# Designing a minibinder against a TetR-family protein

The target is an actinomycete protein containing a tetracycline repressor (TetR) C-terminal domain. Its binding site is a largely helical surface where hydrophobic side chains lie among polar and charged ones.

Target sequence: MARPASITVMREASLSASSRYCVVSSTVVPSATSARTGSVESMEVVLTAIKPMGLSDVELISVIVMIDNFVVGAARTEVFQQEALRTTGMTDAEFWQAQLPMLERAMNSGRYPTMAGLEENAFDQDFDHFGFGLRRILDGLADLVEERARG

The starting binder has 93 residues and meets the site mainly through its first two helices.

Starting binder: MASSFSSADVVVRLVFVAFYRFENRLADSLRNGDDDERRAFRSMRKRFRESIKEYLEDFDDDELDEFRDFLKEDDDDDDDDDDVFSDLLSLLD

Predicted complex (target, then binder):
């Protein structure tokens, strides 16, 4: 990513930060604040839980990263909704209700036939998209582990 | 080399990872986040717990007992570092 001169500057910043965080160097950690001792402890705990599953070490890290990204993504969506409510005074439901005339015109235009063909409940605000996604991820990872156990 | 883990044991450990990683993100948000972020994570915690409970509804009694056994492996320690384990145990009731 960085060229040689930029690498020198990054290494100097990393060395200054490493005096706070001990030996977490050169790892792909999102930021210096997330490389705290608590993050290392959390990684050790979850690796201990899944290490016996028979996946390779890089696959074990990928499992944790995948779950992290899913959880963080869901949380960021919620943060955005809370910020939007505070700044606009409108809930998601109120916002989309105000957009209905424009959306109806778009759906009747013929330009978006796939969206126009969706069932009315496709955008149900009460559907648990998080639970659906979590189930798909966990089942798929479990299938991978079971496949590896069979050889 | 074949794994000795049952399918339930694998899923149990994956659920634990998801729960543990979420709780760590929540703690960071409560410590370092603004009011919008804290409110969002508290709301998300409720949904996350409900989703875990719904996922576990497909487990039979033997599978739930394996989960309880996994969560109890380190309960001899009076250390509060295992609050996440105890919290997850409460969801299984």
């Amino acid at each position: 990513m960085a060229r040689p001169a930029s690498i020198t500057v990054m290494r100097e910043a990393s060395l200054s930060a490493s005096s706070r965080y001990c030996v977490v160097s050169s790892t792909v950690v999102p930021s210096a604040t997330s490389a705290r001792t608590g993050s290392v402890e959390s990684m050790e705990v979850v690796l201990t839980a899944i290490k016996p599953m028979g996946l390779s070490d890089v696959e074990l890290i990928s499992v944790i990263v995948m779950i992290d990204n899913f959880v963080v993504g869901a949380a960021r969506t919620e943060v955005f909704q809370q910020e939007a409510l505070r700044t606009t005074g409108m809930t998601d439901a109120e916002f989309w209700q105000a957009q209905l005339p424009m959306l109806e015109r778009a759906m009747n235009s013929g330009r978006y036939p796939t969206m126009a063909g969706l069932e009315e409940n496709a955008f149900d605000q009460d559907f648990d998209h998080f639970g659906f996604g979590l189930r798909r991820i966990l089942d798929g990872l479990a299938d991978l582990v079971e496949e590896r156990a069979r050889g | 080399m074949a794994s000795s883990f049952s399918s339930a044991d694998v899923v149990v450990r994956l659920v634990f990872v998801a729960f543990y990683r979420f709780e760590n993100r929540l703690a960071d948000s409560l410590r370092n986040g603004d009011d919008d972020e804290r409110r969002a994570f508290r709301s998300m915690r409720k949904r996350f717990r409900e989703s875990i409970k719904e996922y576990l509804e497909d487990f039979d009694d033997d599978e739930l007992d394996e989960f309880r056994d996994f969560l109890k492996e380190d309960d001899d320690d009076d250390d509060d570092d295992d609050d996440v384990f105890s919290d997850l145990l409460s969801l299984l009731d």

All structures and effects described here are computed, and none has been confirmed by experiment. Each mutant is made from the running best, initially the starting binder, and every mutation is in the binder.

## 1. Phe41Tyr and Phe48Tyr

Phe41Tyr with Phe48Tyr: essentially no change in predicted binding. Both rings, on helix 2, keep their target partners, Ala75 and Phe130 respectively. The added hydroxyls find no hydrogen bonds with the target, and the starting binder remains the running best.

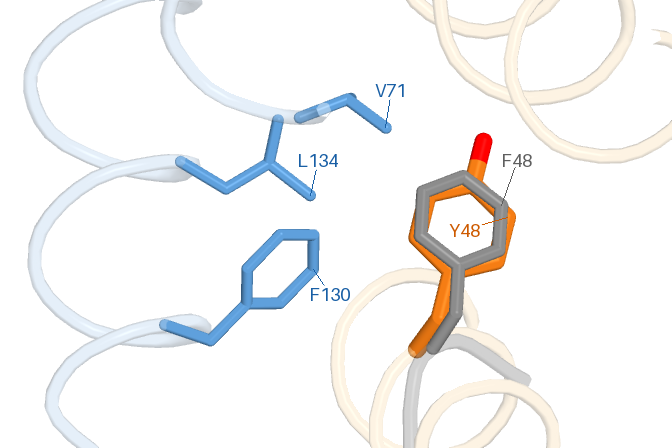
Phe48Tyr near target Val71, Phe130 and Leu134, with the old side chain gray, the new one orange and target residues blue. Throughout, dashed lines are the polar contacts of just the one model drawn; some don't hold up in repeat predictions, and the text doesn't count them.

## 2. Phe5Gln and Arg21Asn

The Phe5Gln/Arg21Asn mutant is predicted to bind about as strongly as the running best. Loop residue 5 leaves target Pro52 and Met53, while residue 21 in helix 1 loses its hydrogen bond to target Ser42 and salt bridge to Asp68. These contacts appear dispensable, but neither mutation is kept.

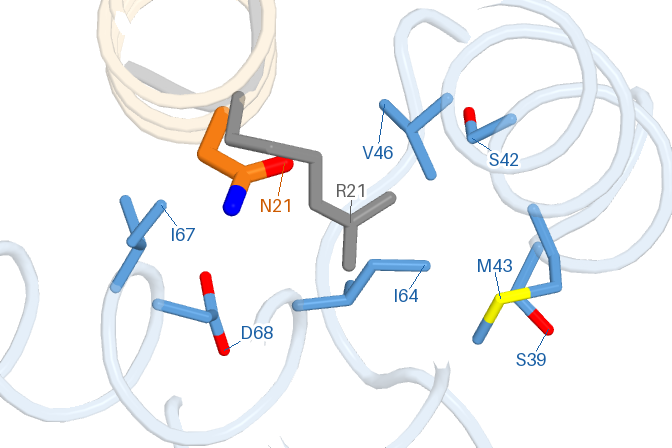
Arg21Asn near target Ser42, Val46, Ile64, Ile67 and Asp68.

## 3. Val11Lys and Asp74Met

Judged against the running best, the Val11Lys/Asp74Met mutant's predicted hold is firmer. Val11 in helix 1 only grazes target Ala142, whereas lysine lies against it and forms a salt bridge with Asp139. In helix 3, methionine replaces an unengaged aspartate and reaches target Val45, Thr48 and Ala49, a patch suited to a nonpolar chain. Either mutation could be responsible, and both are carried forward.

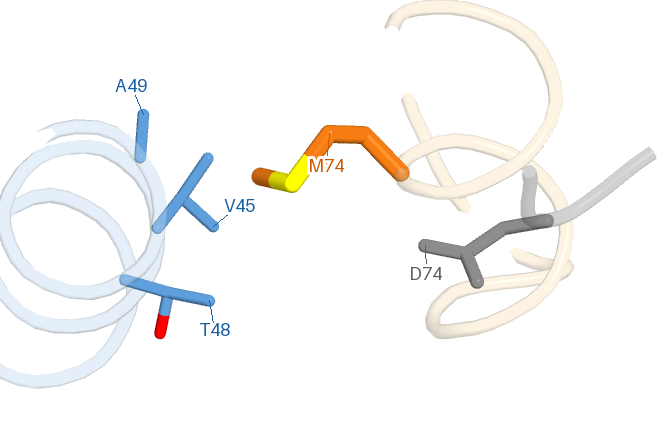
Asp74Met near target Val45, Thr48 and Ala49, with the old binder laid onto the new pose.

## 4. Ala40Gly and Asp58Gln

Ala40Gly with Asp58Gln: a better binder, by prediction. Both helix 2 positions give up contacts, residue 40 its packing against target Glu78 and Val79, and residue 58 its salt bridge with Arg135. However, binder Leu14, Phe41 and Phe48 now reach target Ile67, Val79 and Val71, respectively. Removing a methyl group may let the helix settle closer, though the mutations are not tested separately. This mutant becomes the running best.

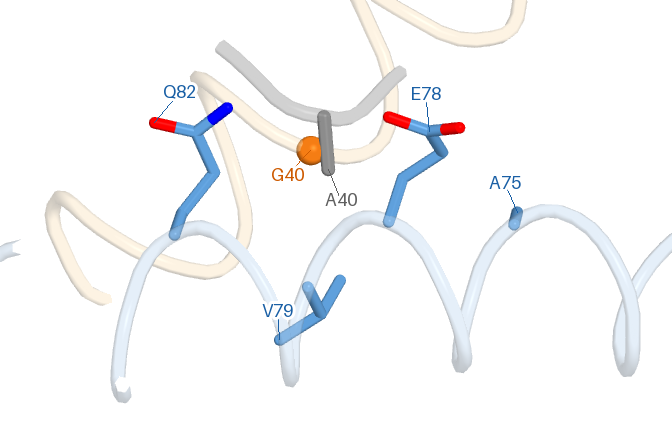
Ala40Gly near target Ala75, Glu78, Val79 and Gln82.

## 5. Asp35Glu and Tyr55Ile

The Asp35Glu/Tyr55Ile mutant is predicted to bind far less strongly than the running best. Tyr55 in helix 2 rests against target Arg135 and Leu138 and hydrogen-bonds to Asp139; isoleucine reaches only Leu134. Binder Lys11 also loses its salt bridge. Residue 35 makes no lasting target contact in either form, so position 55 is the likelier cause.

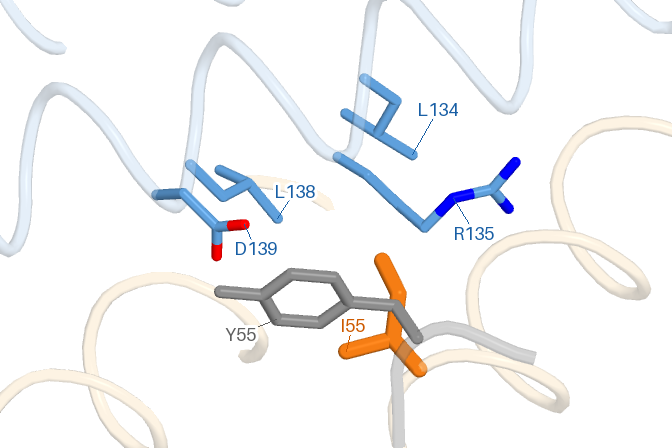
Tyr55Ile near target Leu134, Arg135, Leu138 and Asp139.

## 6. Tyr20Phe and Arg39Glu

The modelled hold of Tyr20Phe/Arg39Glu is neither firmer nor looser than that of the running best. Phe20 still covers target Ser42, Val45 and Val46, suggesting that the hydroxyl is unnecessary. Glu39 keeps the contact with target Gln82 and removes a positive charge near Arg86, without evident benefit. Neither is adopted.

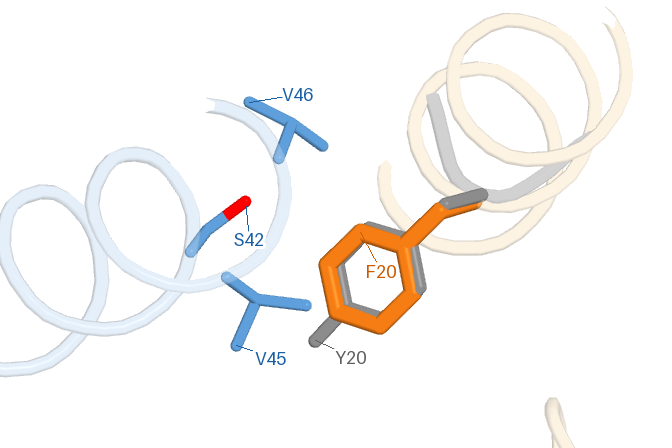
Tyr20Phe near target Ser42, Val45 and Val46.

## 7. Asp36Ser and Asp80Ser

Asp36Ser with Asp80Ser: predicted binding is about the same. Asp36, early in helix 2, pairs with target Arg86 but sits near the like charge of Glu83. Serine gives up the salt bridge and hydrogen-bonds to Glu83, plausibly an even exchange. Loop residue 80 stays off the interface, and the running best stands.

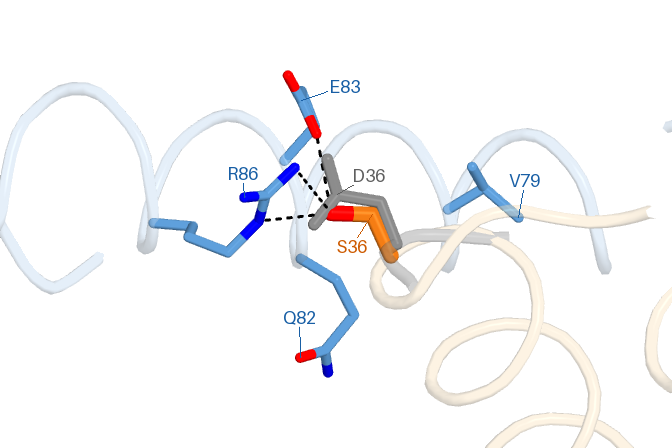
Asp36Ser near target Val79, Gln82, Glu83 and Arg86.

## 8. Leu14Ile and Arg21Val

The Leu14Ile/Arg21Val mutant is expected to bind less strongly than the running best. Leu14 in helix 1 nestles among target Met53, Ile67, Leu141 and Ala142; isoleucine, branched nearer the backbone, keeps only Leu141 and adds Leu138. Val21 loses arginine's polar bonds, but mutant 2 tolerates that loss, so suspicion falls on the altered shape at position 14.

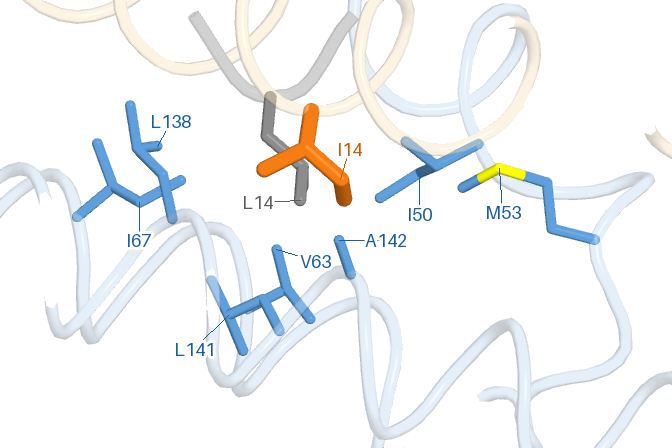
Leu14Ile near target Met53, Ile67, Leu138, Leu141 and Ala142.

## 9. Phe41Leu and Tyr55Leu

Against the running best, the predicted hold of Phe41Leu/Tyr55Leu is much looser. Leu41 retains target Ala75 but falls short of Arg76 and Val79. Leu55 touches target Leu134 and Arg135 but loses Leu138 and the hydrogen bond to Asp139, and the binder's Lys11 salt bridge again disappears. Losing either ring could contribute.

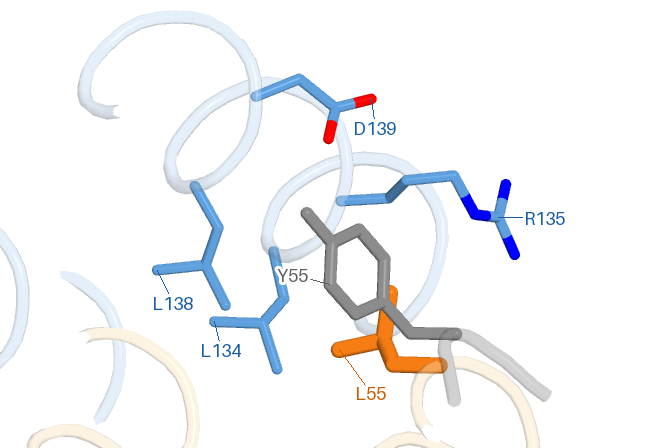
Tyr55Leu near target Leu134, Arg135, Leu138 and Asp139.

## 10. Asp36Tyr and Tyr55Trp

Asp36Tyr with Tyr55Trp: a far worse binder in the prediction. Tyr36 trades target Gln82, Glu83 and Arg86 for Arg76 and Val79. Trp55 preserves the packing against target Arg135 and Leu138 but lacks the hydrogen bond to Asp139. An aromatic ring alone may therefore be insufficient, although Tyr36 could share the blame.

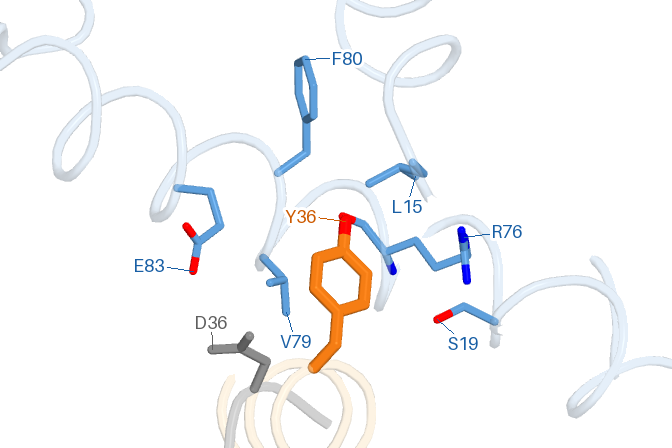
Asp36Tyr near target Arg76, Val79 and Glu83, with the old binder laid onto the new pose.

## 11. Lys11Arg and Tyr55Lys

The Lys11Arg/Tyr55Lys mutant is computed to bind much less strongly than the running best. Arg11 leaves target Asp139 and Ala142 to pair with Glu146. Lys55 forms a salt bridge with Asp139 but loses the packing against Arg135 and Leu138. Together with mutant 10, this suggests that position 55 needs both packing and a polar link.

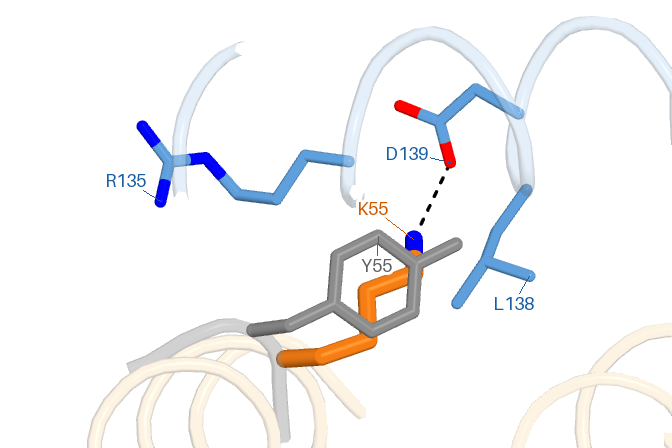
Tyr55Lys near target Arg135, Leu138 and Asp139.

## 12. Arg13Met and Phe16Asn

Compared with the running best, Arg13Met/Phe16Asn has a far looser predicted hold. Met13 still touches target Met53, but its side chain cannot replace arginine's hydrogen bond to the Ala49 backbone. Small, polar Asn16 abandons the hydrophobic target residues Val45 and Ala49. Helix 1 thus loses neighboring anchors, whose separate contributions are unknown.

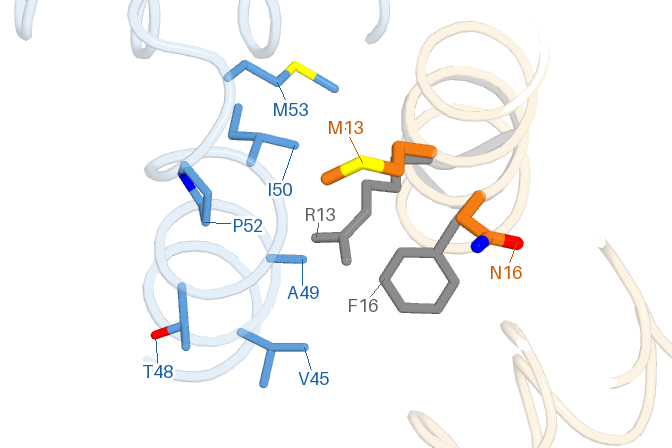
Arg13Met and Phe16Asn near target Val45, Ala49 and Met53.

## 13. Ser3Thr and Asn24Gln

Ser3Thr with Asn24Gln: no appreciable change in predicted binding. Loop residue 3 only brushes target Ala149 and, as threonine, Met53. The longer Gln24 makes fuller contact with target Ser42. Both are conservative changes at the margins of the interface, and neither is retained.

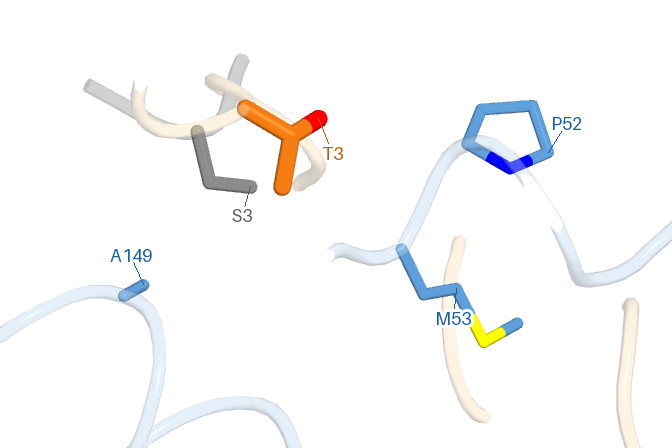
Ser3Thr near target Pro52, Met53 and Ala149.

## 14. Ala18Tyr and Asp36Gln

The Ala18Tyr/Asp36Gln mutant is predicted to bind less strongly than the running best. Ala18 in helix 1 lightly touches target Ile67 and Val71; tyrosine engages these plus Phe70, Phe130 and Leu134. Gln36 touches only target Val79 and loses the Arg86 salt bridge, a loss tolerated in mutant 7. The bulky ring may disturb neighboring packing, but the contacts do not settle the cause.

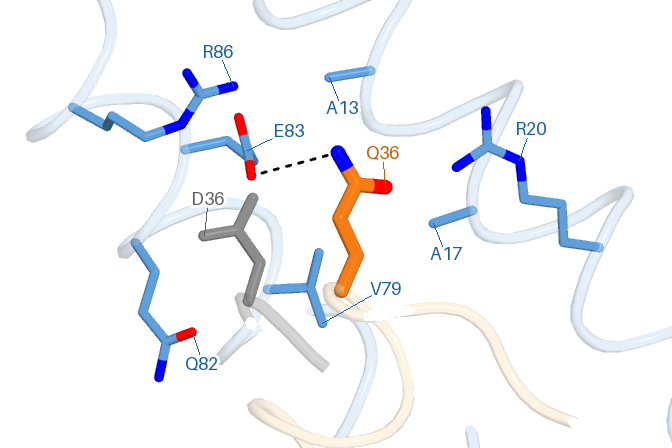
Asp36Gln near target Val79, Gln82, Glu83 and Arg86.

## 15. Leu14Tyr and Met44Val

The predicted hold of Leu14Tyr/Met44Val is much looser than that of the running best. Tyr14 reaches target Ile50 and Val63 and keeps Leu141, but loses Met53, Ile67 and Ala142. Met44 in helix 2 spans target Ala74, Ala75, Glu78 and Phe130, whereas the shorter valine keeps only Ala75. Both mutations plausibly spoil the hydrophobic fit.

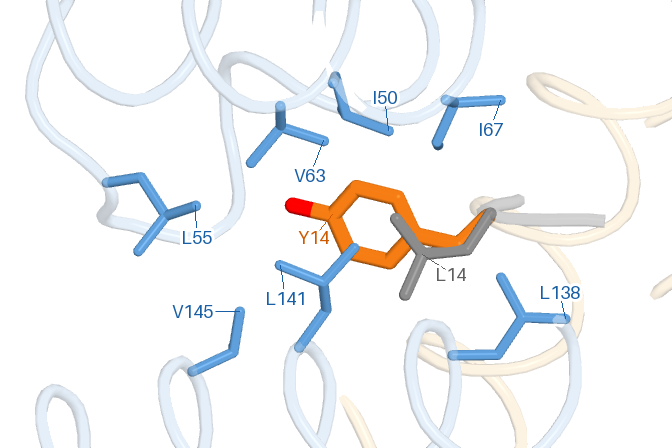
Leu14Tyr near target Ile50, Val63, Ile67 and Leu141.

## 16. Glu37Leu and Phe41Pro

Glu37Leu with Phe41Pro: a worse binder, as modelled. Leu37 forfeits a salt bridge with target Arg76 and scarcely reaches Val79. Pro41 loses the ring's contacts with target Ala75, Arg76 and Val79. Proline also lacks a backbone amide hydrogen and may distort helix 2.

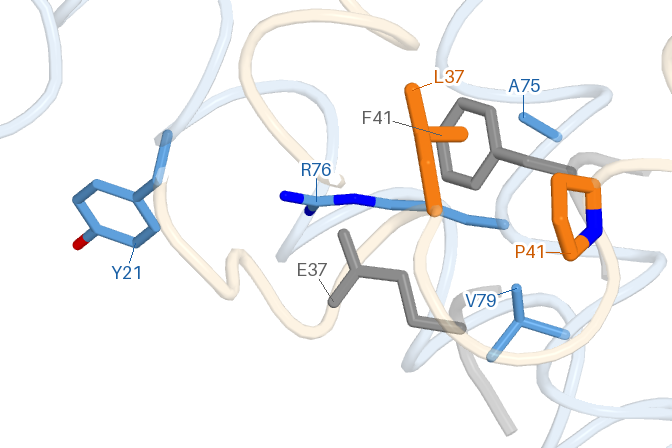
Glu37Leu and Phe41Pro near target Ala75, Arg76 and Val79.

## What this target wants from a binder

The best design overall is mutant 4, carrying Val11Lys, Ala40Gly, Asp58Gln and Asp74Met. It is predicted to bind far better than the starting binder, with a confidently modelled interface.

Final binder: MASSFSSADVKVRLVFVAFYRFENRLADSLRNGDDDERRGFRSMRKRFRESIKEYLEQFDDDELDEFRDFLKEMDDDDDDDDDVFSDLLSLLD

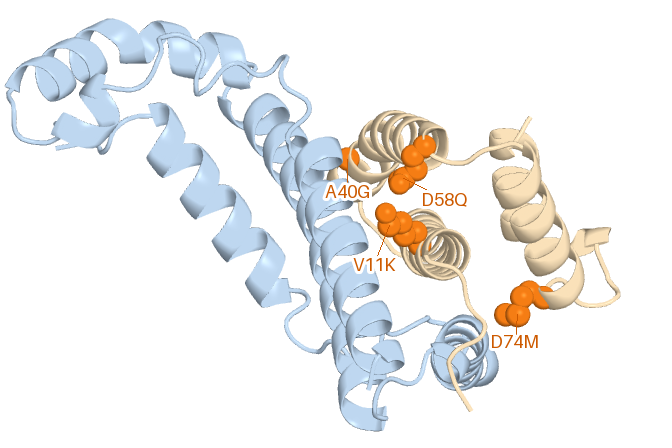
The final complex, with the target pale blue, the binder pale orange and side chains that differ from the start shown as orange spheres.

Because the mutations come in pairs, preferences at single positions are inferences. The predictions most consistently favor tyrosine at binder position 55, where it both lies against target Arg135 and Leu138 and hydrogen-bonds to Asp139. They also favor well-fitted hydrophobic residues: binder Leu14 among target Met53, Ile67 and Leu141, binder Phe16 and Met74 beside target Val45, an aromatic ring at 41 over target Ala75, and binder Met44 reaching target Phe130.

Among polar residues, the favored design has Lys11 paired with target Asp139 and Arg13 bonded to the target's Ala49 backbone. Glycine at 40 is favored in combination with glutamine at 58. Binder positions 3, 5, 20, 21, 24, 39 and 48 appear more forgiving, and position 36 accepts serine.

The predictions argue against replacing Tyr55, reshaping Leu14, shrinking the side chains at 16, 41 or 44, placing proline within helix 2 and, less certainly, adding bulk at 18 or 36.